The target was a YCII-related domain-containing protein.

Target sequence: MRRDTKRSIMSRFLVLYRSAVSAAEQMATADPESGAESMKAWMDWAARAGDAIVELGSPTQSVAGGEPGSFIGGYSIMQADDLAGVTAALAEHPHRGWGGTIEILEMLEIPGM

Starting minibinder sequence: SVEADKRRLVGQALHKFMEAFKSAFRYAQRNSGERAKQTLEEFFQGILAELRGLHDEAERRGLPRAASVIKELIGFFEDFANAFLAGQ

Folding the sequences together gives this model.
């Protein structure tokens, strides 16, 4: 009997958008116009990345346990065949254009879950 | 305070924009065709009405920088909506 075969073998990745300045500090000093320009750049990136984006994500504020100088200010969930694929989908991402860094974590399957 | 009100109103507009963008993107990944395009058009018009309400509130409260930013966001959203629908 044919087993239910997954047609997609894409891996999932948790993508963390890190910044030296916390979201609260950025909001305290940010120009409102910068928020609008950032939103446009993110929309343009999302259009280019297309189906590689599983969840666009949300901004985050580090409130406990964070690493000073490298706060997580947001996340996305992405999919690709491998690391090279997700790396290409994140090429020229606007977060790096603002001096941020991007950390990529592969989401592992836990057997029996 | 004026700064707190400005930050709140612009923040509300940005949040609305972000959630609308995510919803449209997710919907279009799962839906296509003329009916889906019409649904997105109606959704976009509703979002624009909400953003214009926030802009009007910023003007009513005497917050010209907030009003200007929200007006810019409305323009970006209009451009996004038109391009998004043309690609459907």
């Amino acid at each position: 009997m044919r087993r239910d075969t997954k047609r997609s073998i894409m891996s999932r990745f948790l993508v963390l958008y890190r910044s030296a300045v916390s979201a609260a500090e950025q909001m305290a000093t940010a120009d409102p116009e910068s928020g609008a320009e950032s939103m446009k750049a993110w929309m343009d990136w999302a259009a280019r990345a297309g189906d590689a984006i599983v969840e666009l994500g949300s901004p985050t504020q580090s409130v406990a346990g964070g690493e000073p100088g490298s706060f997580i200010g947001g996340y996305s969930i992405m999919q690709a065949d491998d690391l090279a694929g997700v790396t290409a989908a994140l090429a020229e991402h606007p977060h790096r254009g603002w001096g941020g860094t991007i950390e990529i974590l592969e989401m592992l399957e836990i057997p029996g879950m | 305070s004026v700064e707190a009100d400005k930050r709140r109103l612009v923040g509300q507009a940005l949040h609305k924009f972000m959630e609308a963008f995510k919803s449209a993107f997710r919907y279009a990944q799962r839906n296509s065709g003329e009916r889906a395009k019409q649904t997105l058009e109606e959704f976009f018009q509703g979002i624009l009405a909400e953003l214009r309400g926030l802009h009007d509130e910023a003007e009513r409260r005497g917050l010209p920088r907030a009003a200007s930013v929200i007006k810019e966001l409305i323009g970006f959203f209009e451009d996004f909506a038109n391009a998004f629908l043309a690609g459907q």

Nothing here rests on measurement; all structures and outcomes were predicted.

The first step changed binder phenylalanine 76 to aspartate, in helix 3, and the resulting sequence was predicted to bind about as tightly as the start. Phe76 had rested against target Ala36 and Lys40, whereas Asp76 found no lasting partner. The ring's contacts therefore seemed to contribute little. The starting design remained the reference, the best sequence so far and the basis for the next replacement.

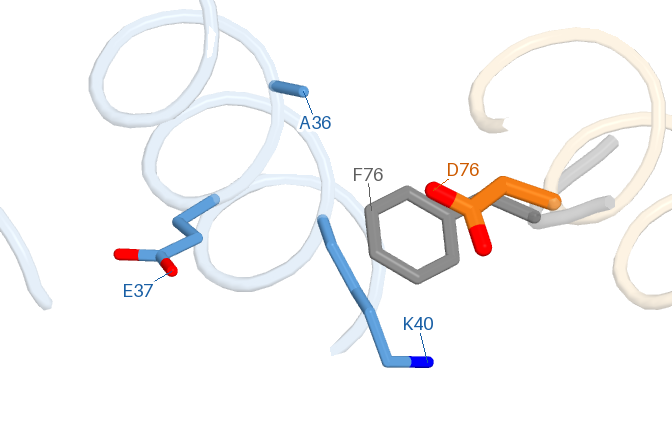
Phenylalanine 76 to aspartate beside target Ala36, Glu37 and Lys40, with the old side chain gray, the new one orange and target residues blue. Each close-up shows one of several predicted models, with close polar atoms joined by dashes; the text counts only contacts that most of the models share.

In the isoleucine variant made by changing phenylalanine 17 in helix 1, the modelled interaction was strengthened. Phe17 had touched target Met39 and Met43, and Ile17 kept only Met39. Elsewhere, binder Phe21 exchanged target Ala46 for Met39, binder Gln29 and Phe76 reached target Val54 and Met43 respectively, and binder Lys22 lost its contact with target Leu56 and its hydrogen bond to the Gly57 backbone. The smaller hydrophobic side chain may have let its neighbours settle more favorably. This variant became the reference.

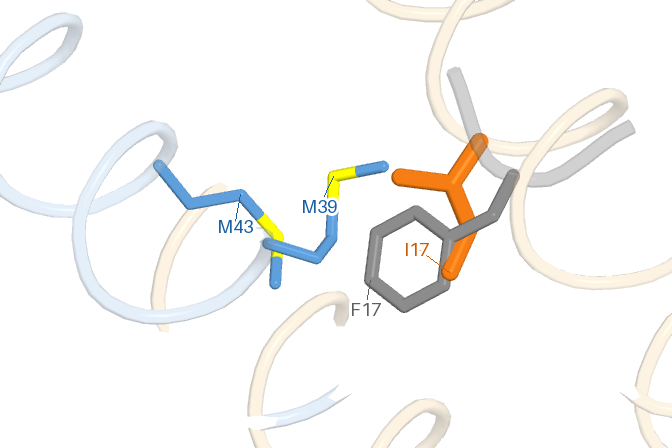
Phenylalanine 17 to isoleucine, with target Met39 and Met43.

For lysine 22 to histidine, also in helix 1, predicted affinity fell relative to the reference. Lys22 had lain against target Gly57 and hydrogen-bonded to Ser58, while the histidine variant could not be placed reliably. Histidine may have lacked the reach to engage this target loop.

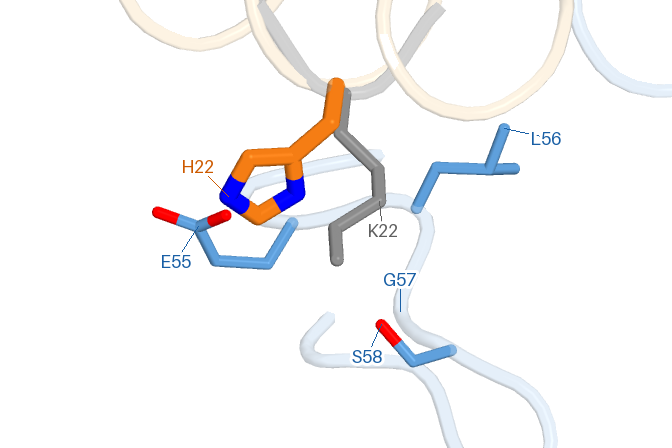
Lysine 22 to histidine, with target Glu55 through Ser58.

When phenylalanine 80 was changed to tyrosine in helix 3, the binder's computed hold loosened sharply. Phe80 had met target Met43, and no dependable arrangement emerged with Tyr80. Tyrosine adds only a hydroxyl, which suggested that the site had no room or no hydrogen-bonding partner for one.

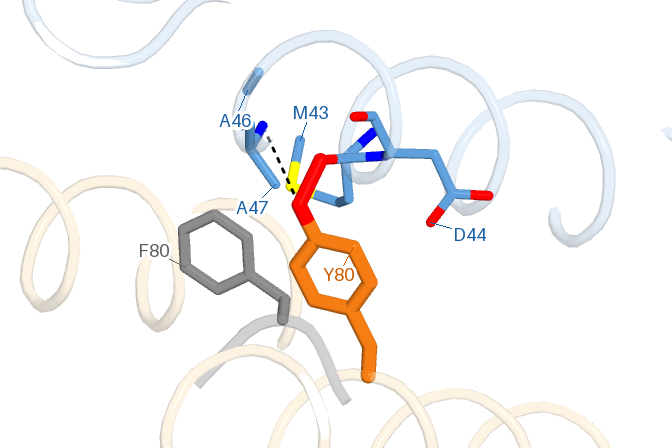
Phenylalanine 80 to tyrosine, near target Met43, Ala46 and Ala47.

Changing valine 69 to arginine, in helix 3, was predicted to leave the binder attached much less tightly. Val69 had sat against target Pro32; the variant's position was uncertain. A long, charged side chain was presumably a poor substitute at this small nonpolar contact.

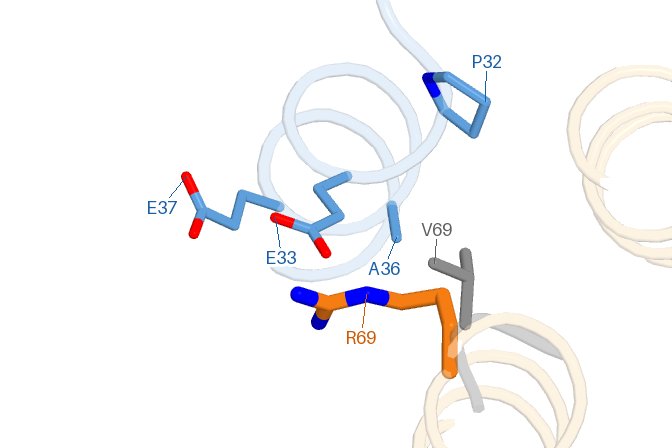
Valine 69 to arginine, near target Pro32, Glu33, Ala36 and Glu37.

With valine 69 to tyrosine, the modelled binder held the target far less firmly. No trustworthy geometry replaced the contact between valine and target Pro32. Since tyrosine is uncharged, bulk seemed a likely liability shared with arginine.

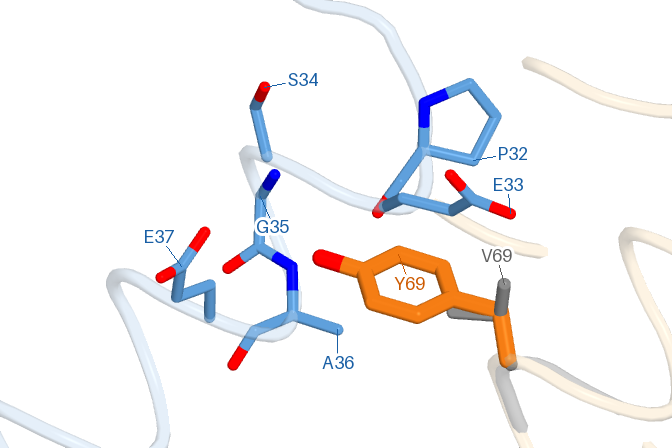
Valine 69 to tyrosine, laid onto the earlier design's pose, with target Pro32 through Glu37.

The sequence containing valine 69 to lysine was predicted to bind more loosely, though the loss was smaller than with arginine or tyrosine. Lysine might in principle have paired with nearby target Glu33, but the complex was too uncertain to show this. All three replacements suggested that compact valine suited the space beside target Pro32, and the reference kept it.

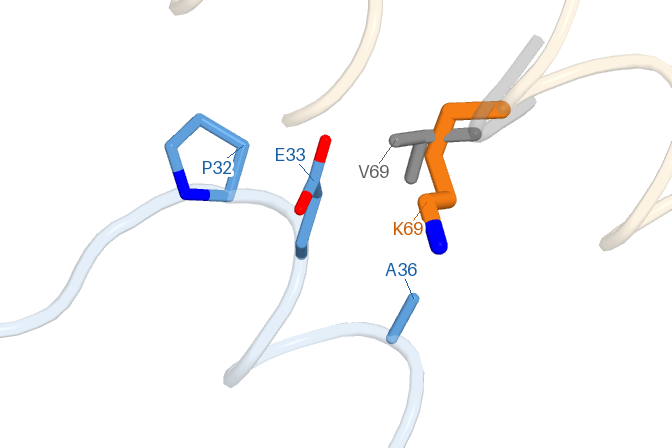
Valine 69 to lysine, with target Pro32, Glu33 and Ala36.

In the lysine 22 to leucine variant, the computed interaction was weakened. Its binding geometry was unresolved, but a leucine side chain cannot make the hydrogen bond that lysine gave to target Ser58. Taken with histidine, this pointed to a need for both length and a hydrogen-bond donor.

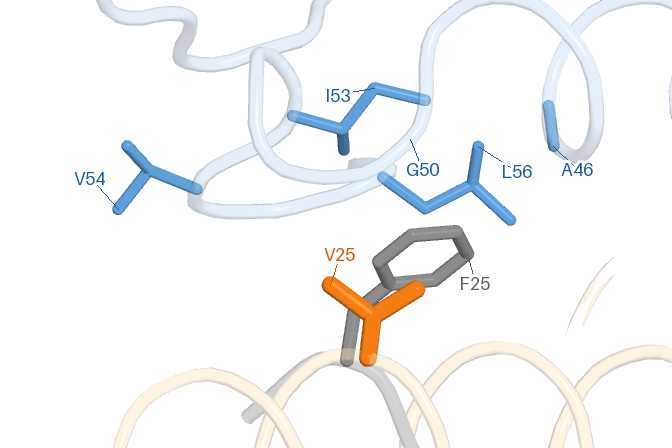
Lysine 22 to leucine, with target Leu56, Gly57 and Ser58.

For phenylalanine 25 to valine, in helix 1, expected affinity dropped below that of the reference. Phe25 had spanned target Ala46, Gly50 and Ile53, where a helix gives way to a loop. The variant had no reliable placement, and valine was probably too short to cover that surface.

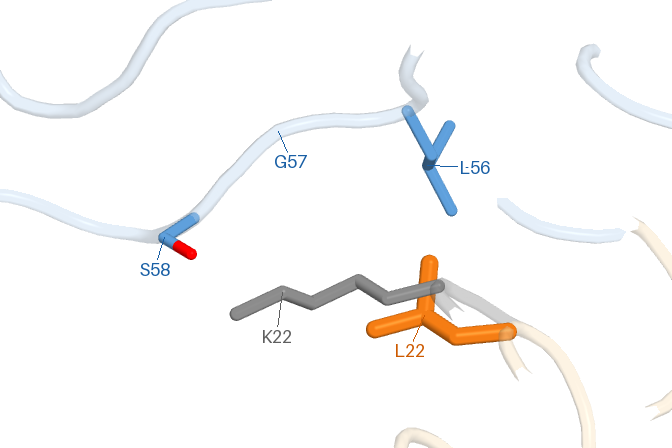
Phenylalanine 25 to valine, near target Ala46, Gly50 and Ile53.

When phenylalanine 25 was changed to leucine instead, the predicted hold loosened. The model could not establish whether leucine reached any of the ring's former partners. Two aliphatic replacements had now fallen short, suggesting that the broad, flat ring mattered beyond simple hydrophobicity.

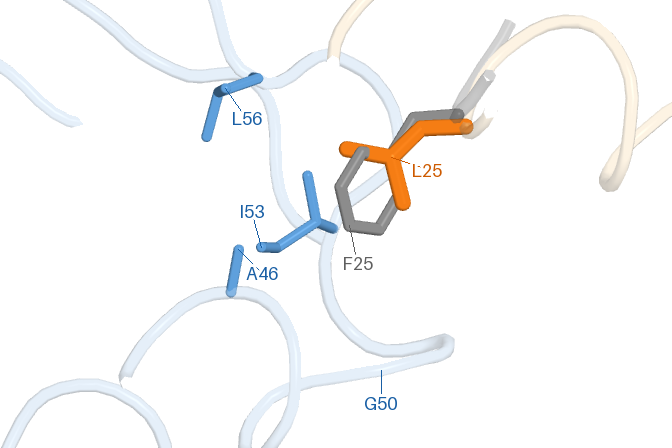
Phenylalanine 25 to leucine, with target Ala46, Gly50, Ile53 and Leu56.

Changing asparagine 31 to glutamine, in a binder loop, left predicted binding about as tight as before. Neither amide made a persistent contact with the target, so an extra methylene apparently had little to affect. The replacement was not carried forward.

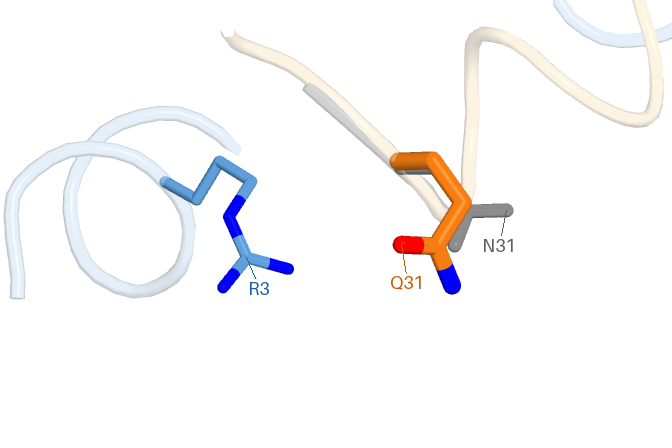
Asparagine 31 to glutamine, with target Arg3.

With valine 10 to lysine, in helix 1, the binder was computed to hold the target far less firmly. Val10 had leaned on target Pro32, and the variant yielded no well-defined complex. The nonpolar proline ring would probably offer nothing to repay the cost of drawing a charged amine out of water.

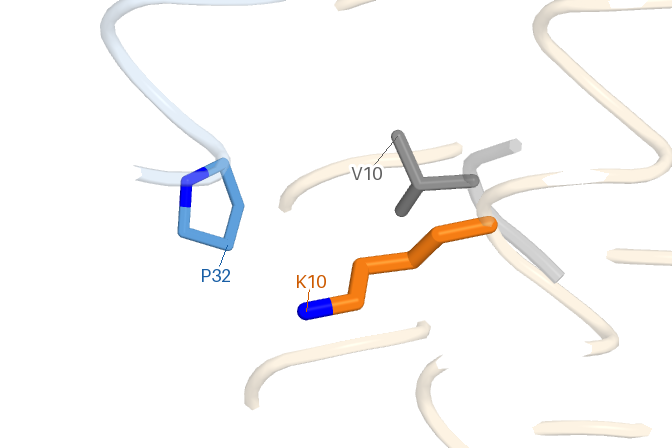
Valine 10 to lysine, with target Pro32.

The next step repeated phenylalanine 76 to aspartate, now alongside Ile17, and this sequence was predicted to bind much more tightly. Asp76 kept the ring's contacts with target Lys40 and Met43. Binder Phe77 gained target Met43, while binder Val69 lost target Pro32. The carboxylate may have complemented the charge of Lys40, although no salt bridge appeared, and removing the ring may have admitted Phe77. A replacement that had been neutral in the starting design thus depended on the residue at position 17. The variant with both Ile17 and Asp76 became the reference.

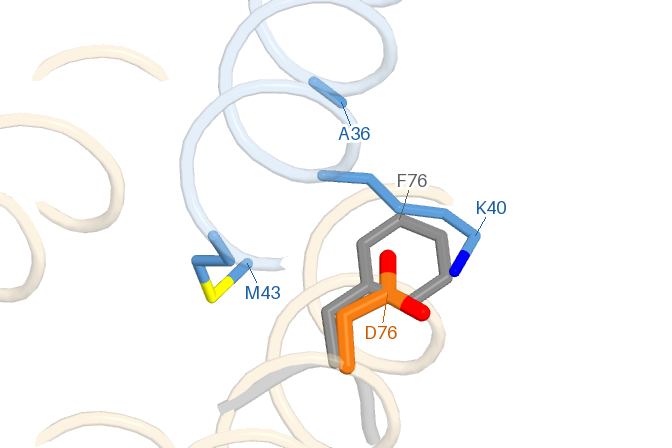
Phenylalanine 76 to aspartate, with target Ala36, Lys40 and Met43.

In the valine 10 to tryptophan variant, the predicted interaction was greatly weakened. Valine had touched only target Pro32, whereas tryptophan also reached Ala30, Asp31 and Gly35. Binder Val69 regained target Pro32, but binder Leu14 lost target Gly35. The wider contact did not explain the outcome; possibly the indole crowded the target loop. As with lysine, a larger residue served less well than valine.

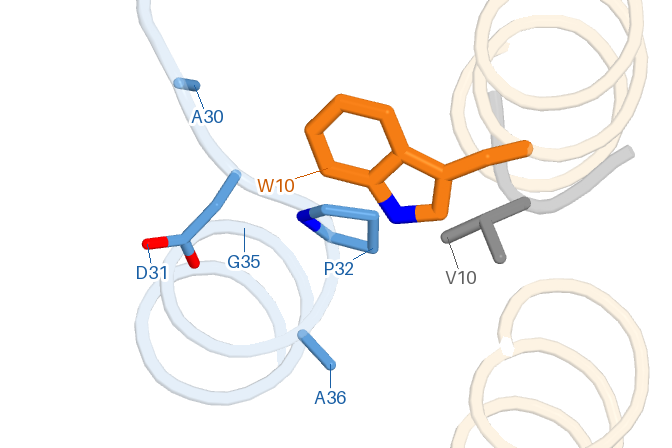
Valine 10 to tryptophan, near target Ala30, Asp31, Pro32 and Gly35.

For leucine 73 to lysine, in helix 3, computed affinity fell steeply. Leu73 had fitted against Ala36 and Met39 on the target helix, and the variant could not be positioned with confidence. Burying a charge against these nonpolar residues was the likely penalty.

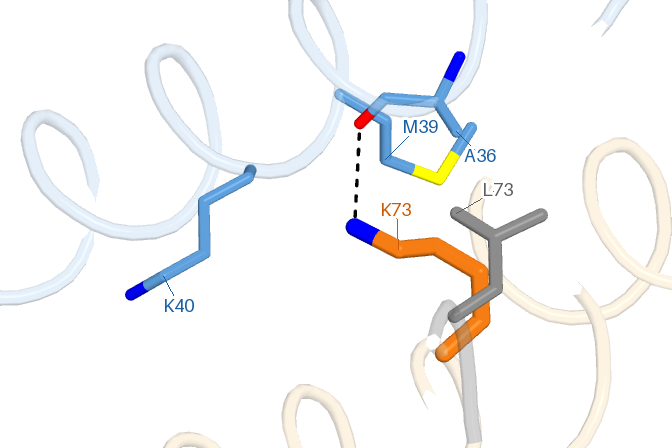
Leucine 73 to lysine, with target Ala36, Met39 and Lys40.

Once phenylalanine 80 was changed to isoleucine, the modelled hold loosened greatly. In the reference, Phe80 covered target Met43 and Ala47, but Ile80 reached only Met43. Binder Phe21 also lost target Met39 and Leu56, and binder Asp76 lost target Met43. The shorter, branched side chain seemed to disturb the seating of both contacting helices.

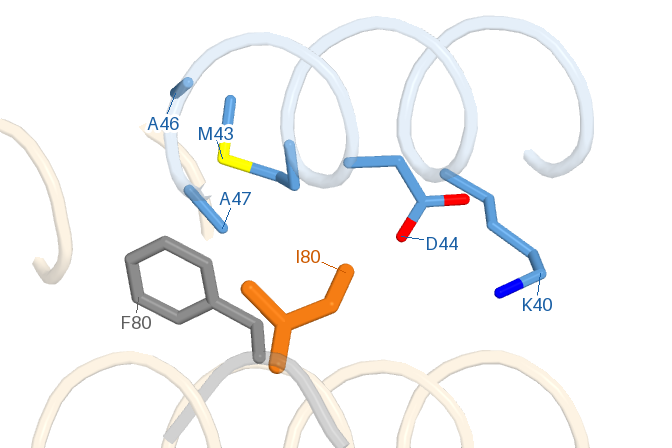
Phenylalanine 80 to isoleucine, near target Met43, Ala46 and Ala47.

Changing phenylalanine 21 to methionine, in helix 1, was expected to leave the binder more tightly attached. Met21 retained target Met43 and Leu56 and gave up Met39. Around it, binder Ile17, Lys22 and Phe80 gained target Met43, Leu56 and Ala46 respectively. A flexible hydrophobic chain may have allowed a closer fit than the rigid ring. This variant became the reference.

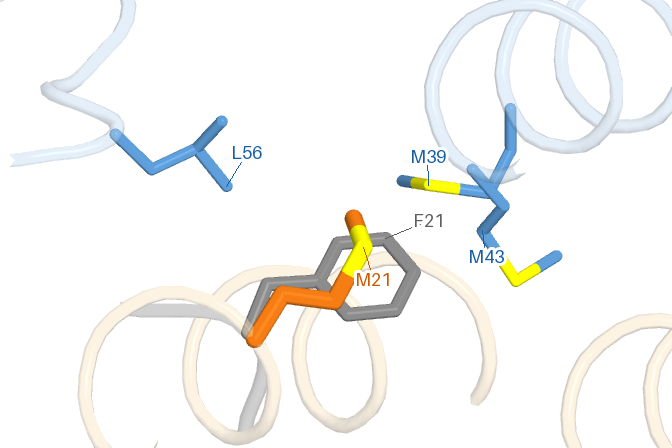
Phenylalanine 21 to methionine, with target Met39, Met43 and Leu56.

With phenylalanine 80 to glutamine, the binder was predicted to hold the target less firmly. Gln80 kept target Met43 but lost Ala46 and Ala47. Binder Met21 parted from target Met43 and Leu56, and binder Phe77 from target Met43. The polar amide apparently could not support the surrounding packing as the ring had, and the reference stood.

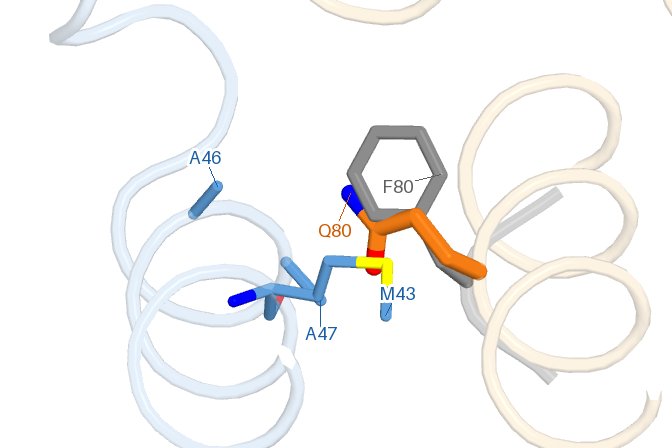
Phenylalanine 80 to glutamine, with target Met43, Ala46 and Ala47.

The best design overall combined phenylalanine 17 to isoleucine, phenylalanine 21 to methionine and phenylalanine 76 to aspartate. It was predicted to bind far better than the start, and its interface was modelled with confidence.

Final sequence: SVEADKRRLVGQALHKIMEAMKSAFRYAQRNSGERAKQTLEEFFQGILAELRGLHDEAERRGLPRAASVIKELIGDFEDFANAFLAGQ

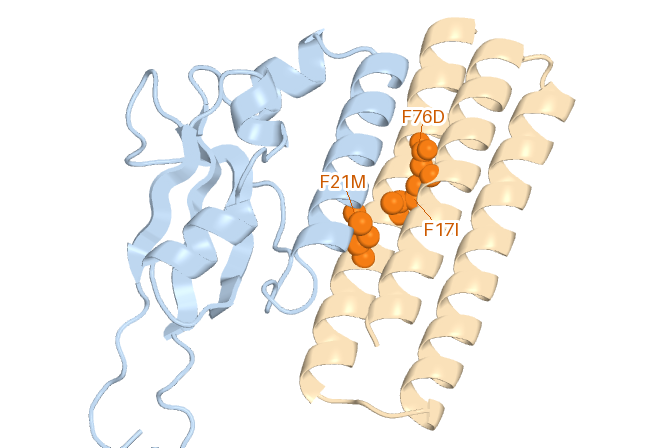
The whole final complex, with the target pale blue, the binder pale orange and the side chains that differ from the start as orange spheres.

The predictions favored a binder whose helices 1 and 3 laid a hydrophobic face over target Met39 and Met43. Binder Leu14, Ile17, Met21, Leu73, Phe77 and Phe80 formed that face. Isoleucine at 17 and methionine at 21 were preferred to phenylalanine, as was aspartate at 76, beside target Lys40, once Ile17 was present. Phenylalanine remained the best residue tried at binder positions 25 and 80, where the target offered small residues such as Ala46, Ala47 and Gly50.

At the edges, the predictions favored compact valines at binder positions 10 and 69, near target Pro32 and Glu33, and lysine at 22 to hydrogen-bond with target Ser58. The final model also showed salt bridges from binder Lys6 and Arg65 to target Glu33 and from binder Arg26 to target Glu55, though no step tested them. The binder changes to avoid were added bulk or positive charge at 10 and 69, lysine at 73, shorter side chains at 22 and 25, and removal or hydroxylation of the ring at 80.